# A nanobody against the helical surface of Hillarin-like

The surface that this nanobody covered on Hillarin-like, a protein from Neoptera, was helical and rich in charged side chains. Glutamates, lysines and an arginine lay among leucines and an aromatic tryptophan, offering both polar partners and nonpolar patches. All structures and binding outcomes described here came from computation rather than measurement.

Target sequence: MNDKDEQTRLEMKHRKEEDDLYRKFAKQREAEDNRIKEEINNEWEKELERLTIRFEKELQTKRKRPDEQKVLTLKLQQERDNLEKNMTLRRDKKKESLTKKLLEHER

Starting nanobody (VHH, 125 residues): EVQLVESGGGLVQPGGSLRLSCAASGFIFELYYMAWFRQAPGKEREGVSGINPSDGRTYYADSVKGRFTISSDNAKNTVYLQMNSLRPEDTAVYYCARLVNPRALFDKSFGHIYWGKGTLVTVSS

Here is the predicted structure of the unmutated complex.
Amino acid sequence: MNDKDEQTRLEMKHRKEEDDLYRKFAKQREAEDNRIKEEINNEWEKELERLTIRFEKELQTKRKRPDEQKVLTLKLQQERDNLEKNMTLRRDKKKESLTKKLLEHER
Amino acid sequence: EVQLVESGGGLVQPGGSLRLSCAASGFIFELYYMAWFRQAPGKEREGVSGINPSDGRTYYADSVKGRFTISSDNAKNTVYLQMNSLRPEDTAVYYCARLVNPRALFDKSFGHIYWGKGTLVTVSS
């Protein structure tokens, strides 16, 4: 019976198990990151559609007032920029919360 | 009713040029982003270029920067794609598209896109 051979075999098994665990964790994180991205982008697209429809209606009430139409178009651009900032912050917050949960599970 | 009508596709030799046009109707042109996508045989549709007609801001895929130029004529509700220094890998069906988010040009998770029917561009000797 050779204790050095058994020690080496256990060490290699342990390292393989660690590598398998890291690979599983990386796949879980990637899958959840993709889910968060799709959820946020779907809501972002719905908000953009609502915003655009609202501004189309307002523009129709001002069709003979080109200066007011230009002001509304600029306001739409600002509202799109604000929406992007808000959606990006929500995505980052969800990713941060996911990282916290995955680290707790790993423990 | 929303309509996007592409024209200007055809057969051209490598190094040649083509100009694509997209006439838009049925919506307030300046409220949206206009774009060109392309799909080569056996490949996924990909964003090529986009423009915001209200302020003239433009977007390009890295593979076409310096060779392609997008522009709009807001009075005619028309978007153009000037394609210069064409290569065989530019061979594709080119689609005019209307976007609510310019991120949809390069990110498939954004998908509120109204599509034209496409025009074929073939670059071959």

Residues are numbered sequentially along each chain, without an antibody numbering scheme. At the start, the binder's CDR1 loop lay against target residues T52, E56, L59, L76, Q77 and R80. Its CDR3 loop covered the target from K37 to E49 and also reached E84. Every substitution was made in the binder, and each variant was built from and compared with the best design so far, called the reference.

## 1. N101D

N101D, in CDR3, ranked lower than the starting design. The asparagine had rested against target L48, whereas the aspartate variant could not be placed on the target with confidence. The two side chains are nearly the same size, so the likely cost was a negative charge beside a leucine, on a helix already rich in glutamate.

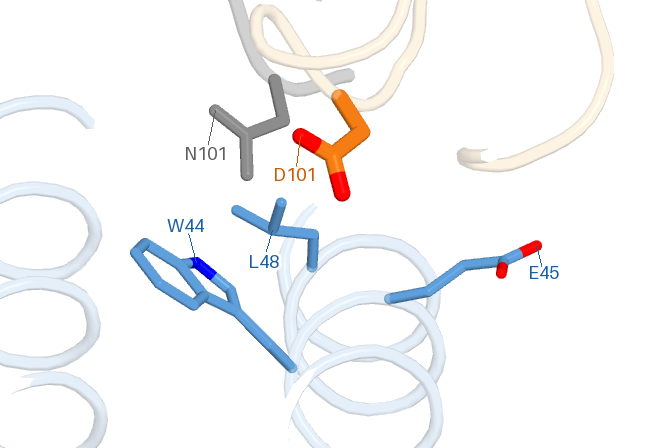
Close-up of N101D with target W44, E45 and L48, showing the old side chain in gray, the new one in orange and target residues in blue. Only one of the repeated predictions is pictured each time, with dashes for its possible hydrogen bonds; only those that persist from model to model count as bonds in the text.

## 2. I28V

With I28V in CDR1, predicted binding improved, and this variant became the reference. Isoleucine had touched target E56 and L59. Valine gave up the L59 contact but stayed against E56 and formed a backbone hydrogen bond to it. Being one carbon shorter, it may have let the main chain settle closer to the helix.

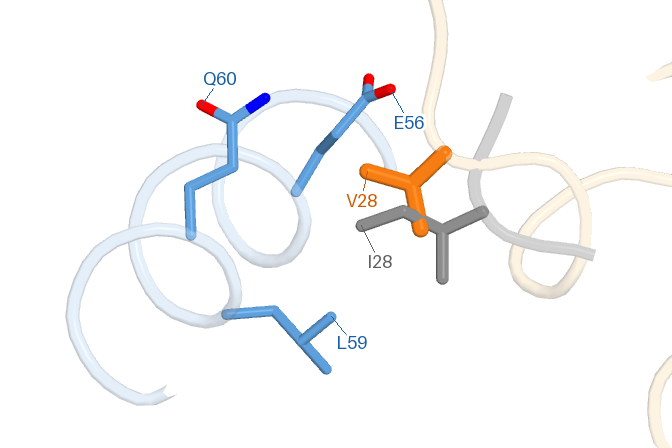
Close-up of I28V with target E56, L59 and Q60.

## 3. H112R

The CDR3 substitution H112R ranked far lower. Histidine had lain against target E45 and K46, hydrogen-bonding to E49 and, through its backbone, to E45. No reliable binding arrangement emerged with arginine. A positive charge might have suited those glutamates, although K46 was also close, and the contacts left the result unexplained.

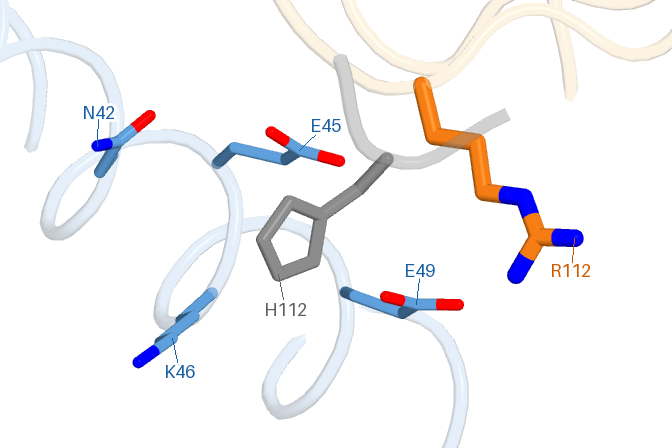
Close-up of H112R with target N42, E45, K46 and E49.

## 4. S109Q

S109Q, also in CDR3, was strongly disfavored by the calculation. Serine had made a hydrogen bond to target N41, and with glutamine the binder's placement became uncertain. Glutamine can form hydrogen bonds too, but its polar group sits farther from the backbone, perhaps too far for this spot.

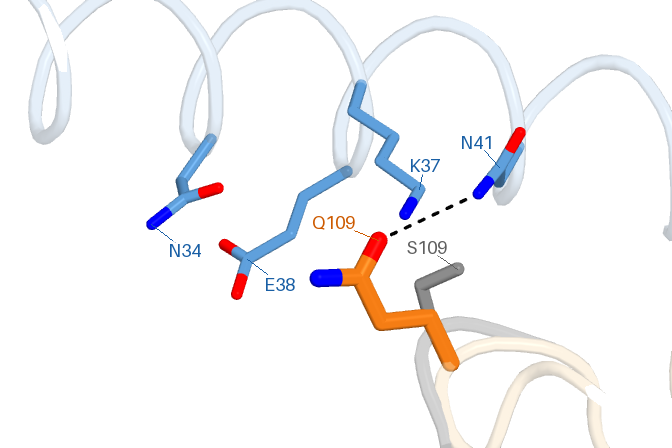
Close-up of S109Q with target N34, K37, E38 and N41.

## 5. F110L

Predicted binding was greatly reduced by F110L. This CDR3 phenylalanine had nestled against target N41, W44 and E45, and the leucine variant yielded no dependable model of the complex. Leucine is also hydrophobic, so the result suggested a need for the broad, flat ring next to the target's tryptophan.

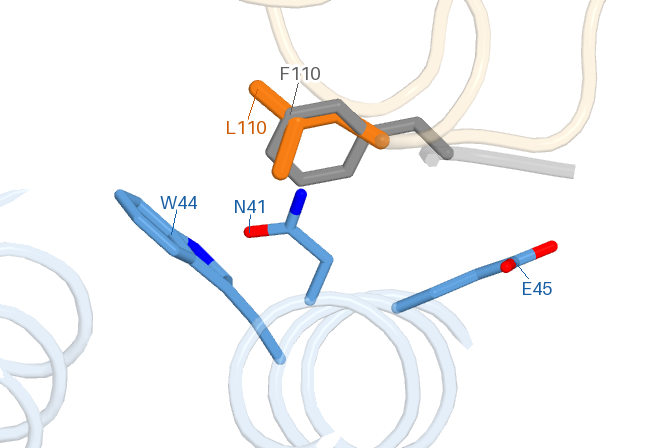
Close-up of F110L with target N41, W44 and E45.

## 6. F27T + Y33H

The CDR1 pair F27T + Y33H was predicted to bind worse. Position 27 only grazed target E56 with either residue. Y33 had leaned on target R80, whereas the smaller histidine made no lasting contact. Aromatic rings often pack well against arginine, so that loss may have mattered, though F27T could also have disturbed the loop.

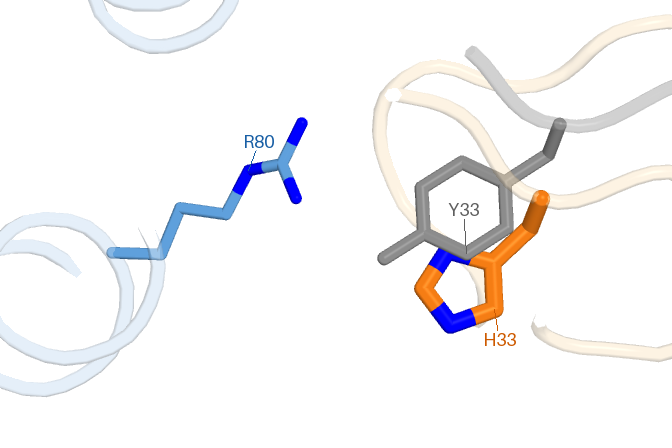
Close-up of Y33H with target R80.

## 7. S109T + H112R

Together, S109T + H112R ranked higher, and both were carried forward. Threonine kept the hydrogen bond to target N41 and added packing against K37, E38 and N41. R112 retained histidine's contacts with target E45 and K46 and turned the E49 hydrogen bond into a salt bridge, though its charge lay near that of K46.

H112R alone had fared very poorly on the same reference, so S109T made the difference between those two variants, plausibly by filling space with its extra methyl group. Whether arginine helped once threonine was present remained unknown.

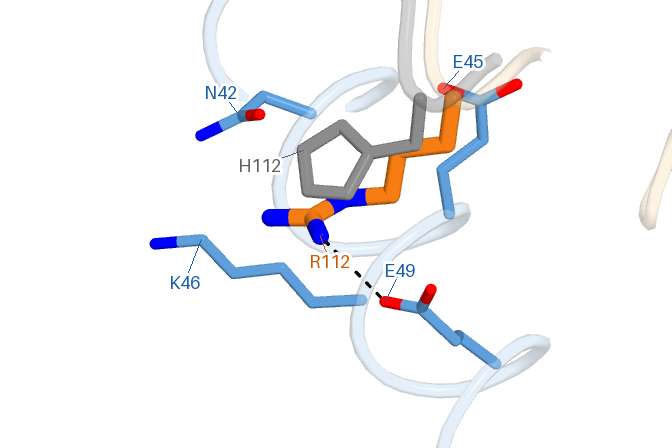
Close-up of H112R with target N42, E45, K46 and E49.

## 8. F110L + R112E

F110L + R112E was predicted to bind much worse. F110 had covered target N41, W44 and E45, and R112 had paired with E49, but the variant had no trustworthy placement. Glutamate at 112 might have been repelled by target E45 and E49. However, F110L had been very damaging alone, so little could be concluded about the charge reversal.

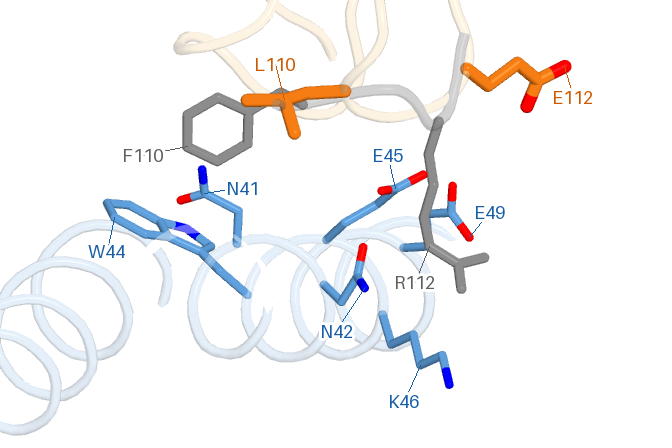
Close-up of R112E and F110L with target N41, N42, W44, E45, K46 and E49.

## 9. V28F + Y33D + R103G

The calculation disfavored V28F + Y33D + R103G. F28 touched target E56, L59 and Q60 but lacked valine's backbone hydrogen bond to E56. D33 formed a salt bridge with target R80 in place of tyrosine's packing and hydrogen bond. In CDR3, glycine gave up R103's packing on target W44 and E84 and its salt bridge to E84.

Binder L31 also lost its backbone hydrogen bond to target R80, and binder T109 left target K37. The new salt bridge apparently could not offset these losses, though no single substitution could be blamed.

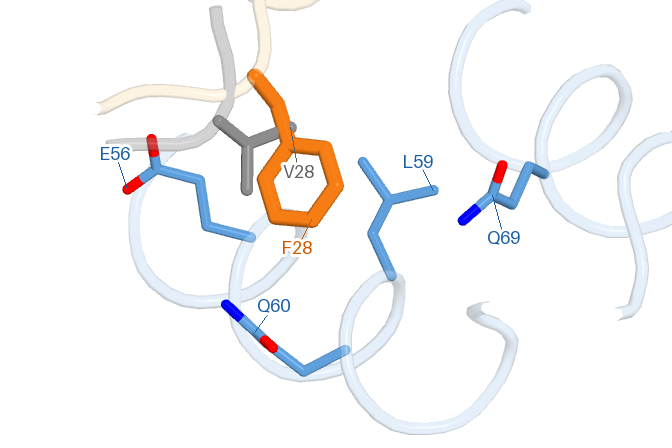
Close-up of V28F with target E56, L59, Q60 and Q69.

## 10. L31Y + Y32L + R103K

L31Y + Y32L + R103K ranked far below the reference, and the complex could not be modelled confidently. L31 had sat against target F55, E56, L59 and L76, a largely nonpolar patch that tyrosine may have crowded. Leucine at 32 could not reproduce tyrosine's hydrogen bond to target E56. Lysine at 103 kept the charge but lacked arginine's flat end for packing on target W44. Any of these could have contributed.

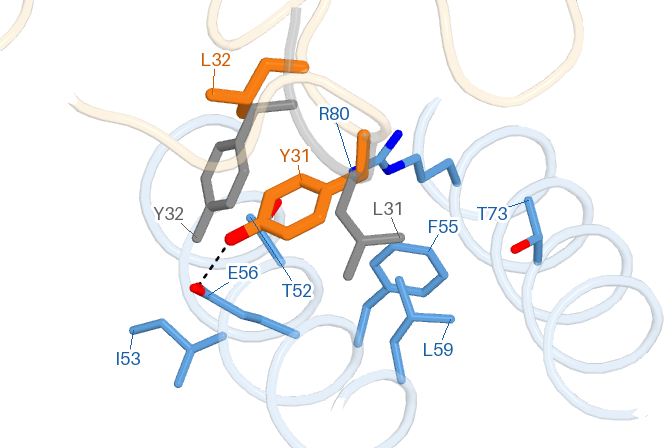
Close-up of L31Y and Y32L with target T52, I53, F55, E56, L59, T73 and R80.

## 11. Y32F + Y33E + T109I

For Y32F + Y33E + T109I, predicted binding was sharply reduced, with no convincing placement of the binder. Each substitution removed a hydroxyl group from a residue that had hydrogen-bonded to the target: Y32 to E56, Y33 to R80 and T109 to N41. Glutamate could in principle have paired with R80, but phenylalanine and isoleucine offered no polar replacement. Their separate effects were unresolved.

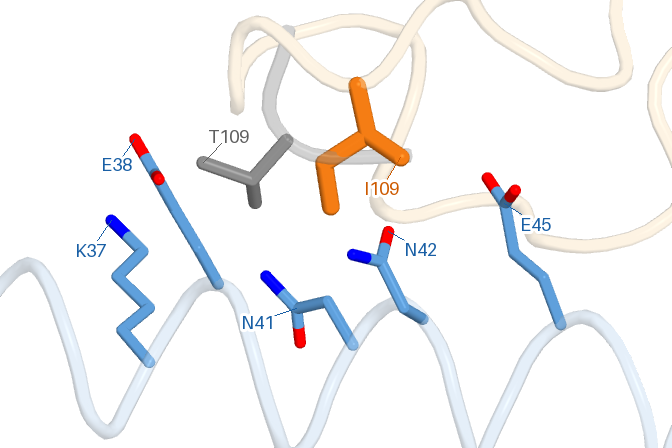
Close-up of T109I with target K37, E38, N41, N42 and E45.

## 12. V28I

V28I, which restored the starting residue, ranked much lower. Isoleucine touched target E56 and L59 but lost valine's contact with Q60 and its backbone hydrogen bond to E56. This mirrored variant 2 and supported the idea that the smaller side chain let CDR1 fit better.

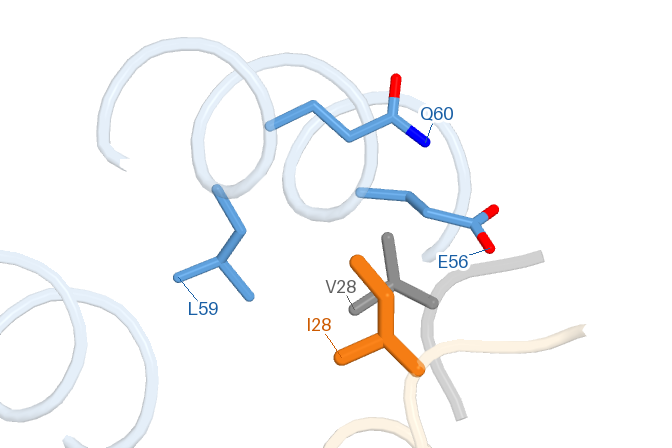
Close-up of V28I with target E56, L59 and Q60.

## 13. V28P + Y32H + Y33R

The calculation went heavily against V28P + Y32H + Y33R and gave no credible bound arrangement. Proline has no backbone NH and restricts the main chain, which may have disrupted V28's hydrogen bond to target E56. Histidine was shorter than the tyrosine that had reached E56, and R33 put a positive charge where Y33 had met target R80. These explanations could not be separated.

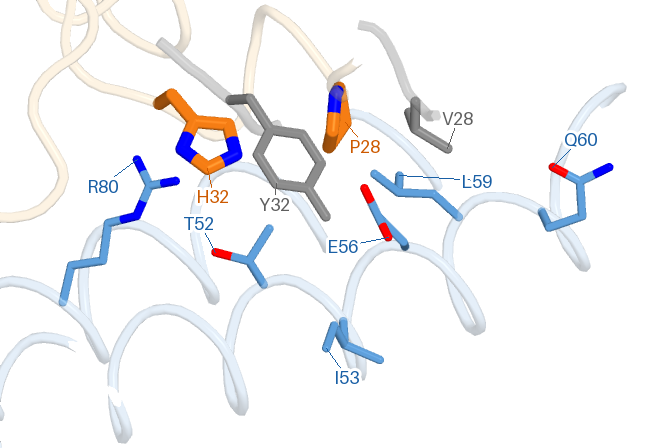
Close-up of Y32H and V28P with target T52, I53, E56, L59, Q60 and R80.

## 14. Y32S + Y33F

Y32S + Y33F left predicted binding essentially unchanged, and the reference was retained. Neither new residue held a steady target contact, so the tyrosines' interactions with T52, E56 and R80 vanished. Binder V28 also lost its backbone hydrogen bond to target E56, while binder T109 and F110 lost packing on target E38 and E45, respectively.

New hydrogen bonds may have compensated: binder N52, in CDR2, reached target Q77, and T109 bonded to target K37 and, through its backbone, N41. Neither tyrosine appeared indispensable.

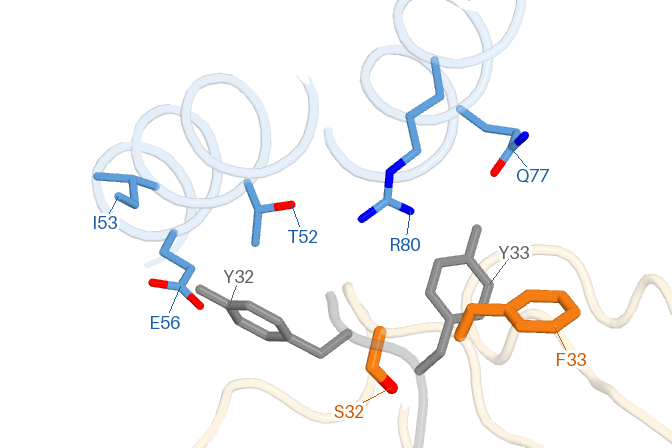
Close-up of Y32S and Y33F with target T52, I53, E56, Q77 and R80.

## 15. L31I + V100K + F110W

A far lower ranking followed L31I + V100K + F110W, and the binding geometry was left in doubt. Isoleucine changed the branching at the nonpolar patch around target L59 and L76. Lysine introduced a charge where V100, in CDR3, had met target L48. Tryptophan enlarged the ring beside target W44. Each was a possible misfit, but none was tested alone.

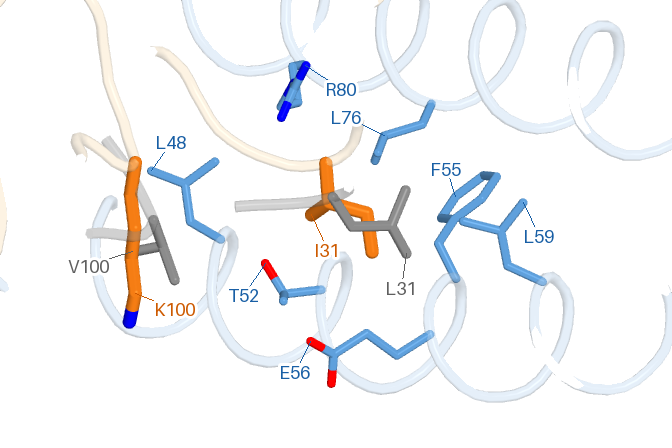
Close-up of L31I and V100K with target L48, T52, F55, E56, L59, L76 and R80.

## 16. A104R

A104R, in CDR3, was predicted to bind far worse. Alanine had only brushed target E45, and arginine formed a salt bridge with it. However, binder F110 lost its packing on target N41 and W44, and binder T109 lost contact with target K37. The long side chain seemed to gain its ion pair by displacing more valuable neighbors.

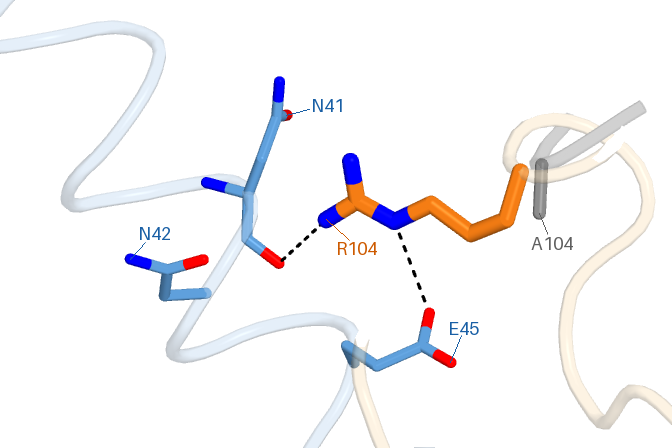
Close-up of A104R with target N41, N42 and E45.

## 17. G111H

The calculation favored G111H in CDR3, making it the new reference. Glycine and histidine both formed a backbone hydrogen bond to target E45, so the contacts did not explain the gain. Replacing a flexible glycine may have steadied the loop.

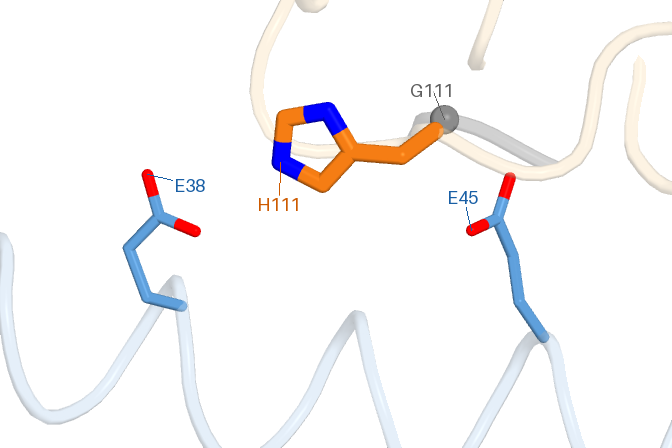
Close-up of G111H with target E38 and E45.

## 18. L31V + Y33F + R112N

L31V + Y33F + R112N was predicted to bind better, and all three substitutions were kept. V31 traded leucine's contact with target F55 for T52, while holding E56, L59, L76 and the backbone hydrogen bond to R80. F33 still lay against R80, without tyrosine's hydrogen bond.

N112 kept the packing and backbone hydrogen bond at target E45, but gave up the E49 salt bridge along with the contact with like-charged K46. Binder T109 lost its packing on target E38. A better CDR1 fit or reduced repulsion might have produced the gain, but no substitution could be credited individually.

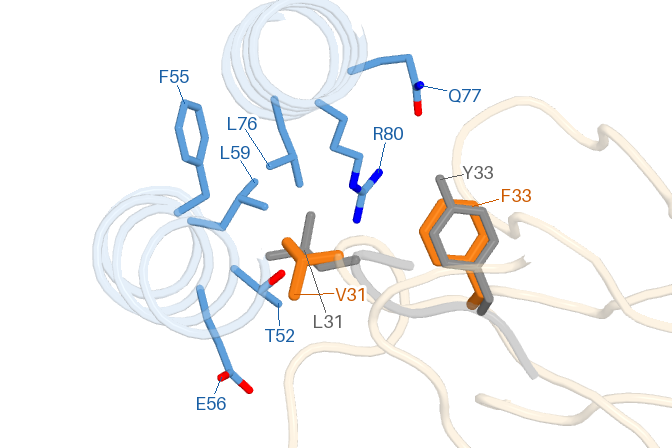
Close-up of L31V and Y33F with target T52, F55, E56, L59, L76, Q77 and R80.

## The final design and what the target wanted

Variant 18 was the best design overall. It carried I28V + L31V + Y33F + S109T + G111H + H112N relative to the start, ranked far higher than that design, and had a confidently predicted interface.

Final sequence: EVQLVESGGGLVQPGGSLRLSCAASGFVFEVYFMAWFRQAPGKEREGVSGINPSDGRTYYADSVKGRFTISSDNAKNTVYLQMNSLRPEDTAVYYCARLVNPRALFDKTFHNIYWGKGTLVTVSS

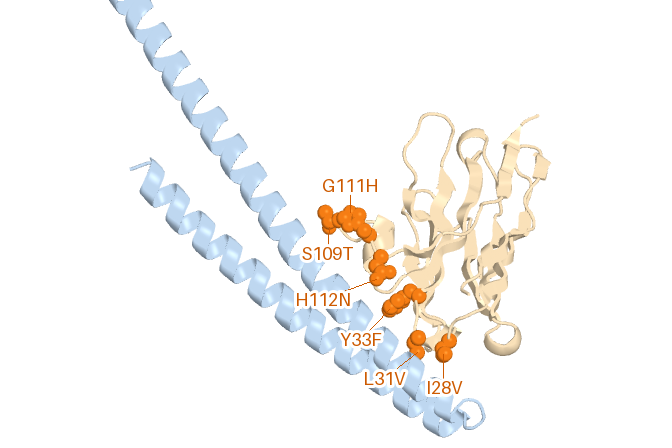
The whole final complex, with the target in pale blue, the binder in pale orange and side chains that differ from the start as orange spheres.

In CDR3, the predictions favored phenylalanine at 110 against target N41, W44 and E45, a small hydroxyl-bearing threonine at 109 beside N41, and histidine over glycine at 111. The backbones of binder residues 111 and 112 held target E45, and position 112 did not need a charge. Uncharged V100 and N101 covered target L48, while binder R103 and D107 kept salt bridges to target E84 and K37, although neither bridge was tested in isolation.

In CDR1, the predictions favored compact valine at 28 near target E56. The best design also placed a small hydrophobic residue at 31 against target L59 and L76, and aromatic rings at 32 and 33 against target E56 and R80, with weaker evidence that those rings were needed. In CDR2, binder N52 and the backbone of S54 hydrogen-bonded to target Q77 and K70.

The predictions argued against aspartate at 101, a long side chain such as glutamine at 109, leucine at 110, isoleucine at 28 and arginine at 104. Despite the target's many charges, they favored close fit and preserved packing over extra salt bridges.